Side-chain replacements in a nanobody designed against CutA

The target was CutA, a bacterial divalent-cation tolerance protein. The site on it comprised two helical stretches, with neighbouring loops and parts of strands.

Target sequence: MSDYYLVITSWPDFDEASLLARTWLDKKLVASVNILPKMHSIYLWKGETRTGTEHQMLLKTTAKKVEQLEKEILKNHPYPLAEILRVAIDSGNQDYLNWISKATR

Starting nanobody sequence: QVQLVESGGGLVQAGGSLRLSCAASGITVSRFSMGWYRQAPGKERELVAGIVRRSGSTYYADSVKGRFTISRDNAKNTVYLQMNSLKPEDTAVYYCAAFNSKRNGRNYWGQGTQVTVSS

Computed backbone of the complex, before any changes:
């Protein structure tokens, strides 16, 4: 089991994504949030190919906080089926990982 | 037609208080995440306070924590920013925003209200 996780989600609106990220930082649920530039998404929904625009979000956190973080993302998510994916961080710069631990205490 | 109309700005002495109002029409404020932003001349617009849909979680910029309070009155369809212990550096145009929750949607912004804090 990893001690660190990257959580991947997406949000339609940059300003709301920013507000949510700030609330999650205040609650120490994440060490950092990247909100990527607007992207085109192409996906299958109810048998039809759909397109839209949205922002990918990358959140760095710890094993101790990841479950609560995912619950908060789901609770506030505007989509009927929210993209919430957990990716284990296998290894990395130890000083950076230590920083994630300290920021989420 | 969605409209956000800010009011309550003005000139106030340092240490004083003001209450800003953001009256909404065309949306129900409780169903939207809402924010107050400010922009001083020559500076970038910054988020001052926010309130999240559903959870009701609030956020405050460090520069205003303990002095400003965001709140919402569903009966009046209005969001407020109570600003206490005002400082000259709080001088700015304050904007209310409601964040769209749909792909390809747009946010809604008010026209802004000026707050000037004199020393």
């Amino acid at each position: 089991m990893s001690d660190y996780y990257l959580v991947i989600t997406s949000w339609p609106d940059f300003d709301e994504a920013s507000l949510l990220a700030r609330t999650w930082l205040d609650k120490k649920l994440v060490a950092s949030v990247n909100i990527l530039p607007k992207m085109h998404s192409i996906y299958l929904w109810k048998g039809e190919t759909r397109t839209g625009t949205e922002h990918q979000m990358l959140l760095k956190t710890t094993a101790k906080k990841v479950e609560q973080l995912e619950k908060e993302i789901l609770k506030n998510h505007p989509y009927p089926l929210a993209e919430i994916l957990r990716v284990a961080i296998d290894s990395g710069n130890q000083d950076y990982l230590n920083w994630i631990s300290k920021a989420t205490r | 037609q969605v409209q956000l109309v800010e009011s309550g700005g003005g000139l106030v002495q340092a240490g004083g208080s003001l209450r800003l109002s953001c009256a909404a029409s065309g949306i129900t404020v409780s169903r939207f995440s809402m924010g107050w932003y400010r922009q001083a001349p020559g500076k970038e617009r910054e988020l001052v306070a926010g309130i999240v849909r559903r959870s009701g979680s609030t956020y405050y910029a460090d520069s205003v924590k303990g002095r400003f309070t965001i709140s919402r009155d569903n009966a009046k369809n209005t969001v407020y920013l109570q600003m206490n212990s005002l400082k000259p550096e709080d001088t700015a145009v304050y904007y209310c925003a409601a964040f769209n929750s749909k792909r390809n949607g747009r946010n809604y912004w008010g026209q802004g209200t000026q707050v000037t804090v004199s020393s």

Residues are numbered sequentially along each chain, not by an antibody scheme. Every structure and every change in binding came from a computational model, and none was measured.

In the starting model, the nanobody's CDR1 and CDR2 loops lay against the target's helices, near E16, L19, L20, R22 and N76. CDR3 extended from the target's D13 and D15 towards its Y43, E54 and Y79. Each variant carried one replacement in the nanobody and was compared with the baseline, meaning the best design up to that point.

1. With the starting design as the baseline, K102R kept predicted affinity about level. This CDR3 lysine only grazed the target's P12, and arginine did the same. One long, positive side chain had replaced another at the edge of the site, so the baseline stayed as it was.

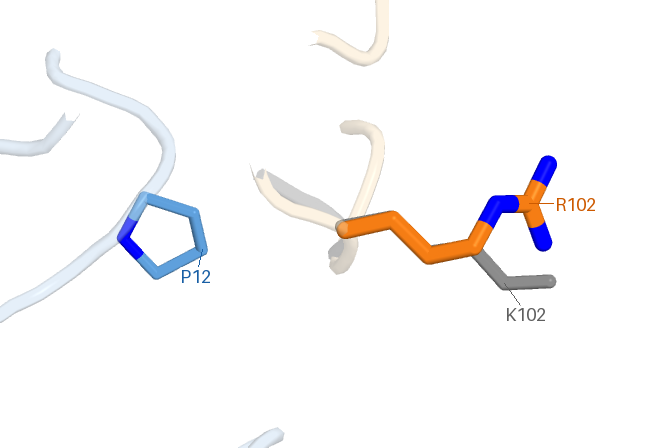
K102R beside the target's P12, with the old side chain in gray, the new one in orange and target residues in blue, as in all the close-ups. The close-ups each come from a single predicted structure, whose polar contacts are dashed; a bond that most other predictions lack is treated as absent in the text.

2. S55D, in CDR2, left predicted affinity essentially as it was. Aspartate kept the serine's hydrogen bond to the target's N76 and also rested against K75, forming a salt bridge. However, it brought a negative charge close to the target's E72. Attraction and repulsion may have cancelled, and the replacement was not kept.

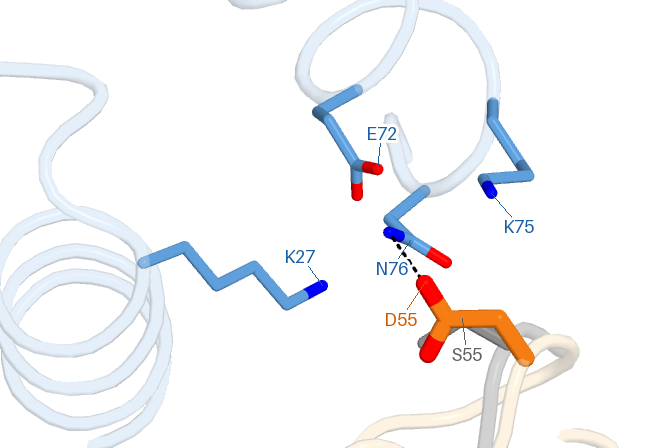
S55D with the target's K27, E72, K75 and N76.

3. In the N107S variant, modelled recognition of the target was intact. The CDR3 asparagine had hydrogen-bonded to the target's D13 and D15, whereas the shorter serine reached only D13. A neutral hydrogen-bond donor apparently sufficed beside these acids, even without the bond to D15. The baseline retained asparagine.

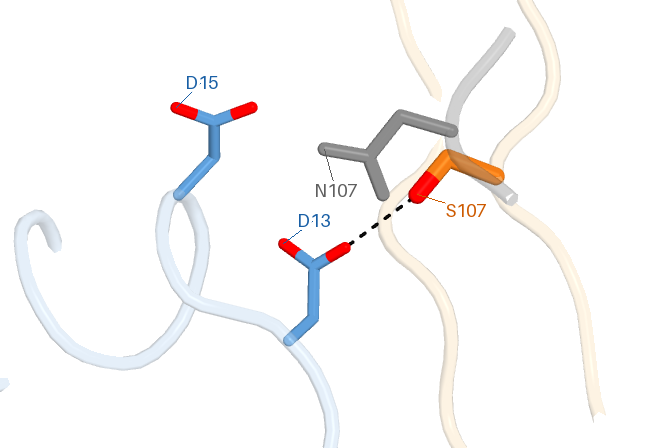
N107S with the target's D13 and D15.

4. S101I left the predicted interaction with the target much the same. In CDR3, serine had skimmed the target's P12, P78 and Y79, and isoleucine settled against P78, a suitable nonpolar partner. Meanwhile, the nanobody's V52 lost contact with the target's N76, and its R54 lost a hydrogen bond to the backbone of H77. Those losses may have offset the gain, and isoleucine was not adopted.

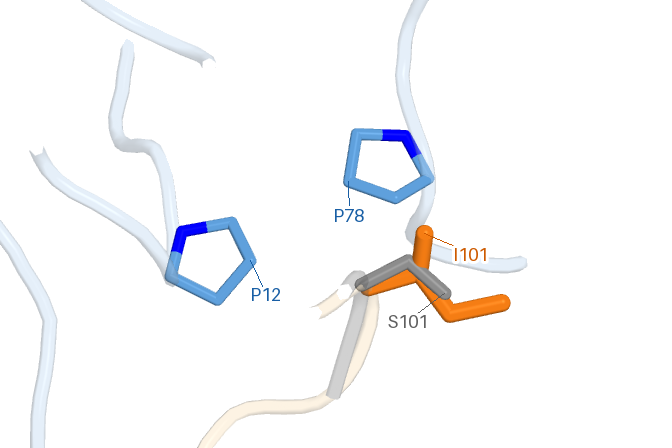
S101I with the target's P12 and P78.

5. With S33E, the predicted association of nanobody and target deteriorated sharply. This CDR1 serine had sat against the target's E16 and hydrogen-bonded to it. The variant could not be placed reliably, so its contacts were unknown. A longer, negative side chain facing another glutamate would probably be both crowded and repelled. Serine stayed.

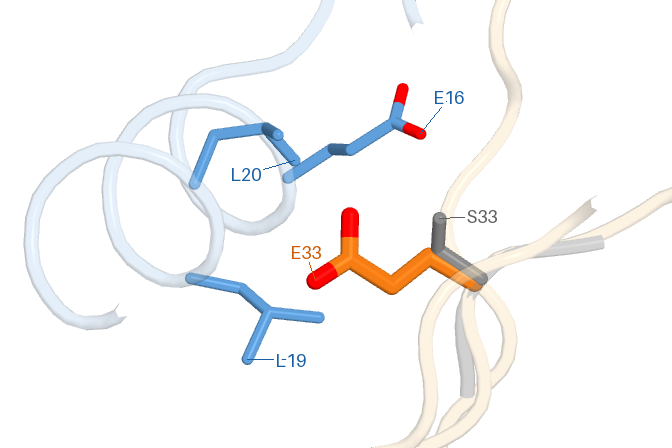
S33E laid onto the earlier design's pose, with the target's E16, L19 and L20.

6. Against the baseline, T58S held predicted affinity steady. Both threonine and serine at this CDR2 position made only marginal contact with the target's T23, so the missing methyl group seemed to matter little. Elsewhere, the nanobody's F99 gained contact with the target's D13, while its R54 lost the bond to the H77 backbone. The replacement was not carried forward.

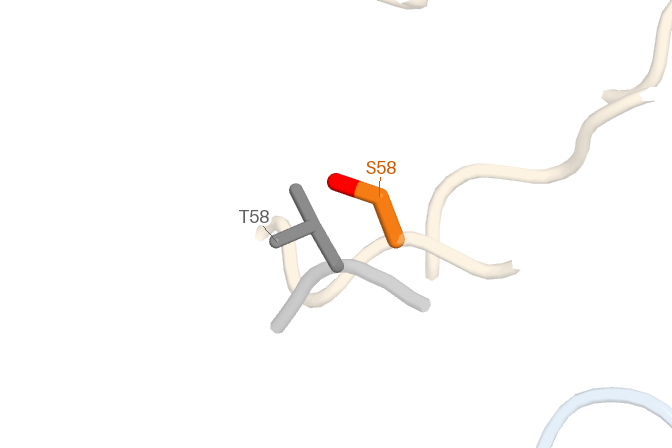
T58S, with no target residue close enough to be drawn.

7. R54E left predicted affinity roughly unchanged, despite reversing a charge in CDR2. Arginine had hydrogen-bonded to the target's backbone at K75 and H77, while glutamate merely brushed K75 and N76. The nanobody's neighbouring S55 gained a backbone hydrogen bond to N76. Either that compensated or the arginine's bonds had been worth little. The baseline was unchanged.

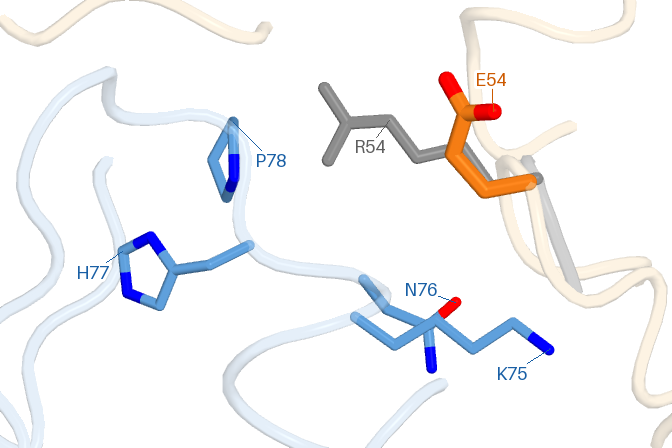
R54E with the target's K75, N76, H77 and P78.

8. In the Y59F variant, predicted recognition of the target was preserved. The CDR2 tyrosine had lain against the target's R22 and D26 and hydrogen-bonded to R22. Without the hydroxyl, the ring lost that bond and the D26 contact, but it stayed on R22 and also met L19. Ring packing thus seemed sufficient here, though tyrosine remained in the baseline.

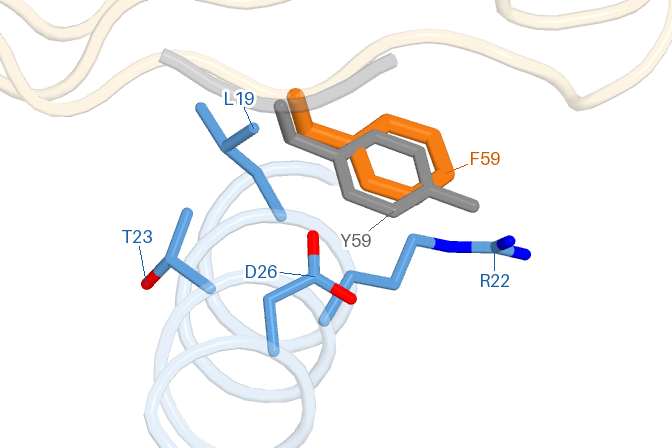
Y59F with the target's L19, R22, T23 and D26.

9. F99N made little difference to the predicted strength of the interaction. In CDR3, phenylalanine had covered the target's D15, E16 and L19, whereas the small, polar asparagine leaned on D13 and the nanobody shifted. Its V52 left the target's L19 and L20, and its S33 lost packing against E16, while its Y59 gained contact with L20 and a hydrogen bond to E16. A similar outcome therefore concealed a different arrangement, which was not kept.

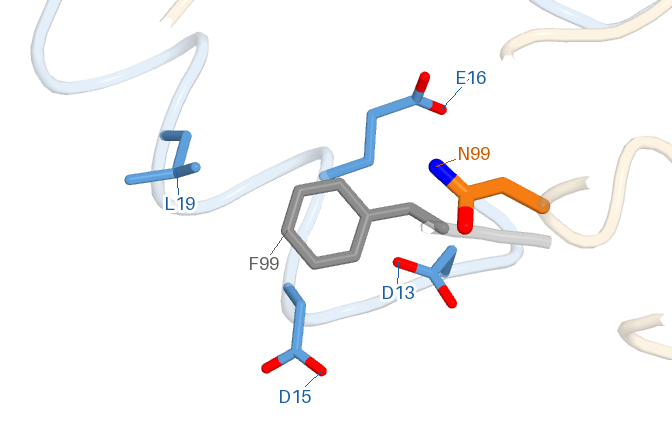
F99N with the target's D13, D15, E16 and L19.

10. With N104T, the modelled association seemed to hold. This CDR3 asparagine had lightly touched the target's T51, G52 and T53, and threonine stayed just within reach of T51 and G52. The nanobody's F99 also picked up contact with the target's D13. One compact polar residue appeared as acceptable as the other, and the baseline stood.

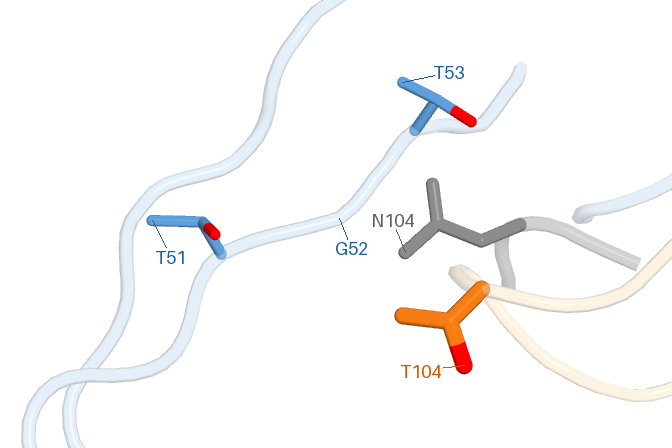
N104T with the target's T51, G52 and T53.

11. Relative to the baseline, N104W lowered predicted affinity. For all its size, tryptophan only skimmed the target's Y43, R50 and T51. The nanobody's adjacent R103 lost contact with the target's G52, and its R54 lost the bond to the H77 backbone. Since threonine had been tolerated, the bulky ring may have disturbed the loop without finding a surface to cover. It was discarded.

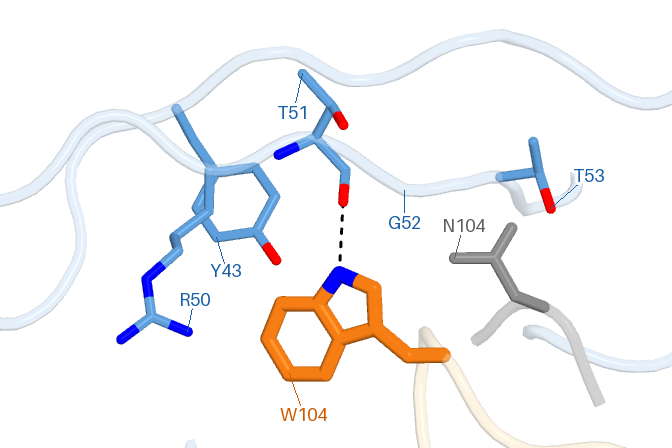
N104W with the target's Y43, R50, T51, G52 and T53.

12. V52R greatly weakened predicted affinity. This CDR2 valine had nestled against the target's L19, L20 and N76, and with arginine the model found no dependable arrangement of the complex. A pair of leucines suits a compact hydrocarbon side chain, and probably offered neither room nor a charge partner for arginine. Valine was retained.

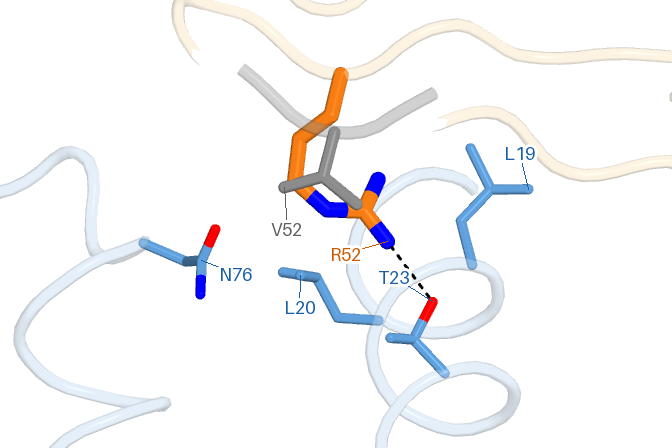
V52R with the target's L19, L20, T23 and N76.

13. In the S33D variant, predicted recognition of the target was far poorer. As with glutamate, no trustworthy complex emerged, and serine stayed. Aspartate is the shorter acid, so length alone was unlikely to explain both results. The likelier common cause was a negative charge where serine had hydrogen-bonded to the target's E16.

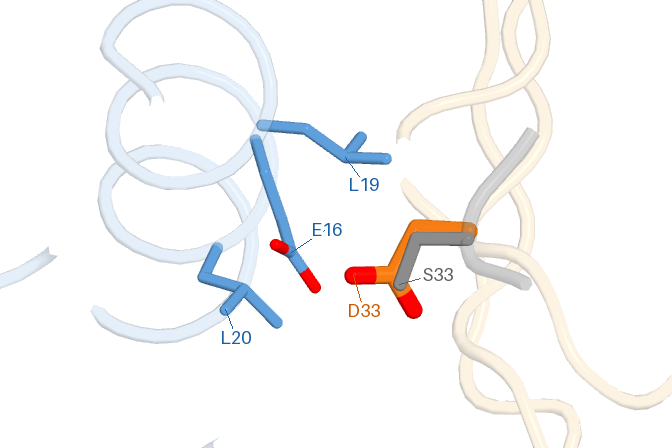
S33D with the target's E16, L19 and L20.

14. F99L strengthened the predicted interaction with the target. Leucine met the same target residues as phenylalanine: D15, E16 and L19. Elsewhere, the nanobody's V52, R54 and R103 lost their contacts with the target's N76, H77 and G52, respectively, so the contacts did not explain the gain. Leucine may simply have fitted better than the flat ring, while keeping a nonpolar contact that asparagine had given up. This variant became the baseline.

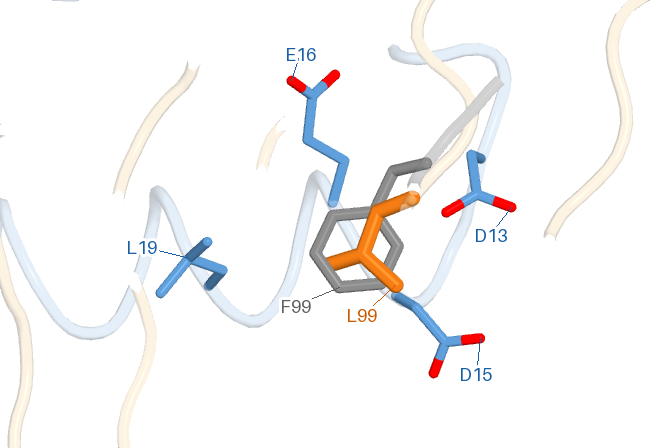
F99L with the target's D13, D15, E16 and L19.

15. With N107D, made on the F99L baseline, the predicted association deteriorated badly. Asparagine's hydrogen bonds to the target's D13 and D15 disappeared, and in a shifted pose aspartate formed a salt bridge with the target's R22. The nanobody's Y59 lost its bond to R22, its R53 lost a bond to the N76 backbone, and its N100 left D13. Because neutral serine had been tolerated earlier, repulsion from the target's aspartates was the likely cause. Asparagine stayed.

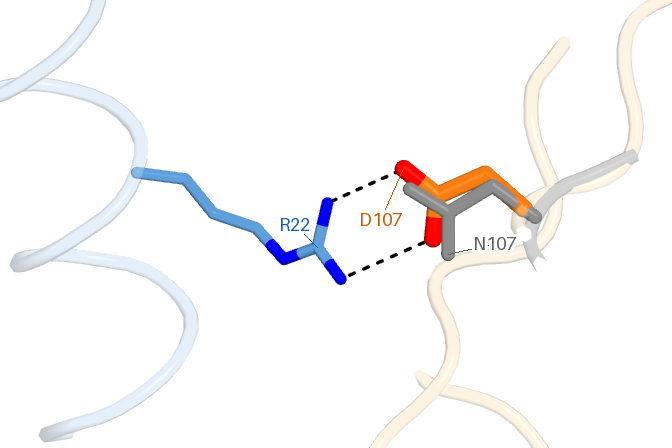
N107D with the target's R22, the old binder laid onto the new pose.

16. Compared with the baseline, S57N kept predicted affinity about the same. This CDR2 serine had hydrogen-bonded to the target's K27 in the starting model, but by now only grazed it. Asparagine came loosely alongside K27 and E72 without bonding to either. The position seemed peripheral, and the replacement was dropped.

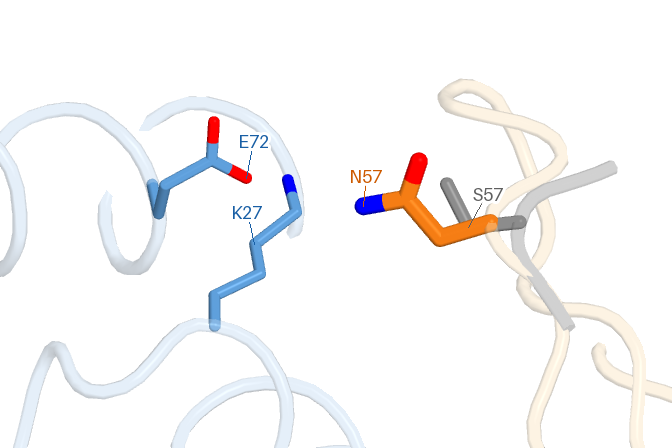
S57N with the target's K27 and E72.

17. S33G weakened predicted affinity, though less than either acid had. Glycine hydrogen-bonded to the target's E16 through its backbone but lost serine's packing. The nanobody's Y37 and L47 gained contacts with the target's D15, its L99 moved from D15 to D13, and its R53 and Y59 lost their bonds to N76 and R22. Avoiding negative charge was apparently not enough, since serine's small side chain also seemed to help seat the nanobody. Serine was kept.

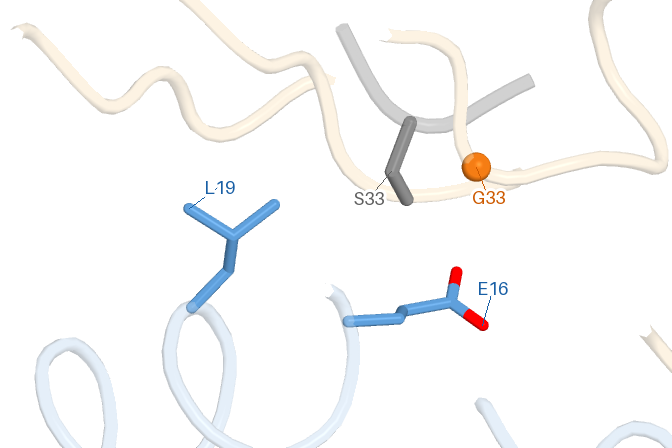
S33G with the target's E16 and L19.

18. In the S55H variant, predicted recognition of the target was better. In this baseline, serine was only just in reach of the target's N76. Histidine hydrogen-bonded to N76 and laid its ring against K75. Aspartate had reached the same residues without benefit, albeit before F99L, so histidine's advantage may have been making these contacts with no negative charge near the target's E72. S55H joined F99L in the baseline.

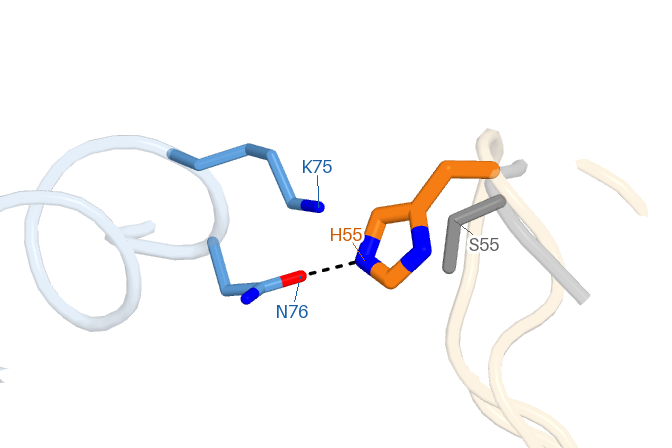
S55H with the target's K75 and N76.

19. G50F weakened the predicted interaction with the target. Glycine in CDR2 had scarcely met the target's L19, while phenylalanine pressed against E16, L19 and L20, and the pose shifted. The nanobody's S33 lost its hold on E16 and its V52 left L19, although its Y37 and L47 gained contacts with the target's D15. The ring seemed to win its contacts by displacing more useful ones, and glycine was retained.

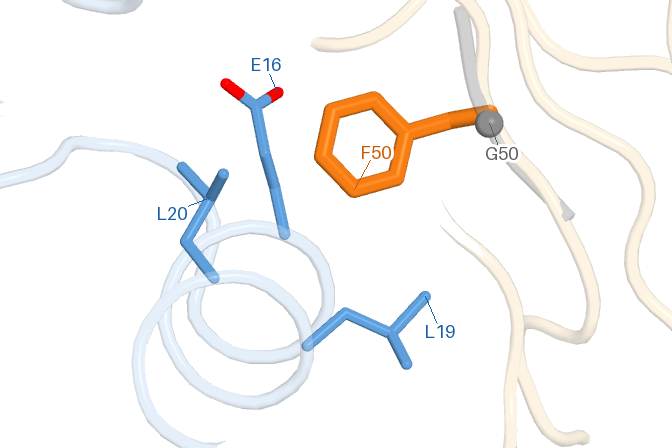
G50F with the target's E16, L19 and L20, the old binder laid onto the new pose.

The best design carried F99L and S55H. It was predicted to bind far better than the starting nanobody, and its interface was modelled with confidence.

Final sequence: QVQLVESGGGLVQAGGSLRLSCAASGITVSRFSMGWYRQAPGKERELVAGIVRRHGSTYYADSVKGRFTISRDNAKNTVYLQMNSLKPEDTAVYYCAALNSKRNGRNYWGQGTQVTVSS

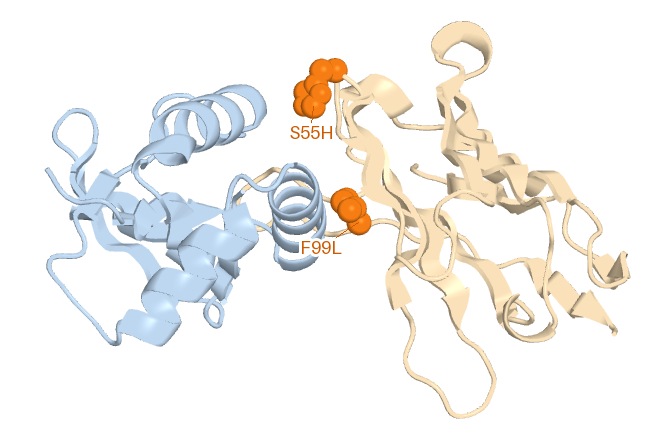
The whole final complex, with the target in pale blue, the nanobody in pale orange and the side chains that differ from the start as orange spheres.

The predictions favored a close fit around the target's E16, L19 and L20. On the nanobody, that meant a small hydroxyl side chain at 33 for E16, compact nonpolar valine at 52 for the leucines, leucine at 99 over D15, E16 and L19, and glycine rather than a ring at 50. Around this centre, they favored histidine at 55 for the target's K75 and N76, and a neutral hydrogen-bond donor at 107 beside its D13 and D15. Either tyrosine or phenylalanine served at 59 against the target's R22.

In the final model, the nanobody's R53 and R103 also formed salt bridges with the target's E16 and E54, respectively, and its framework residues L47 and K65 met the target's L19 and D26. None of these was replaced, so their worth was untested. Nanobody positions 54, 57, 58, 101 and 102 tolerated the replacements tried, without gain.

Above all, the predictions disfavored acids at nanobody positions 33 and 107, which faced the target's own acids, and arginine at 52, which faced its leucines. Removing the side chain at 33 or adding a bulky ring at 50 or 104 carried a smaller predicted cost. Added contact was favored only when the fit around the target's E16 and L19 survived it.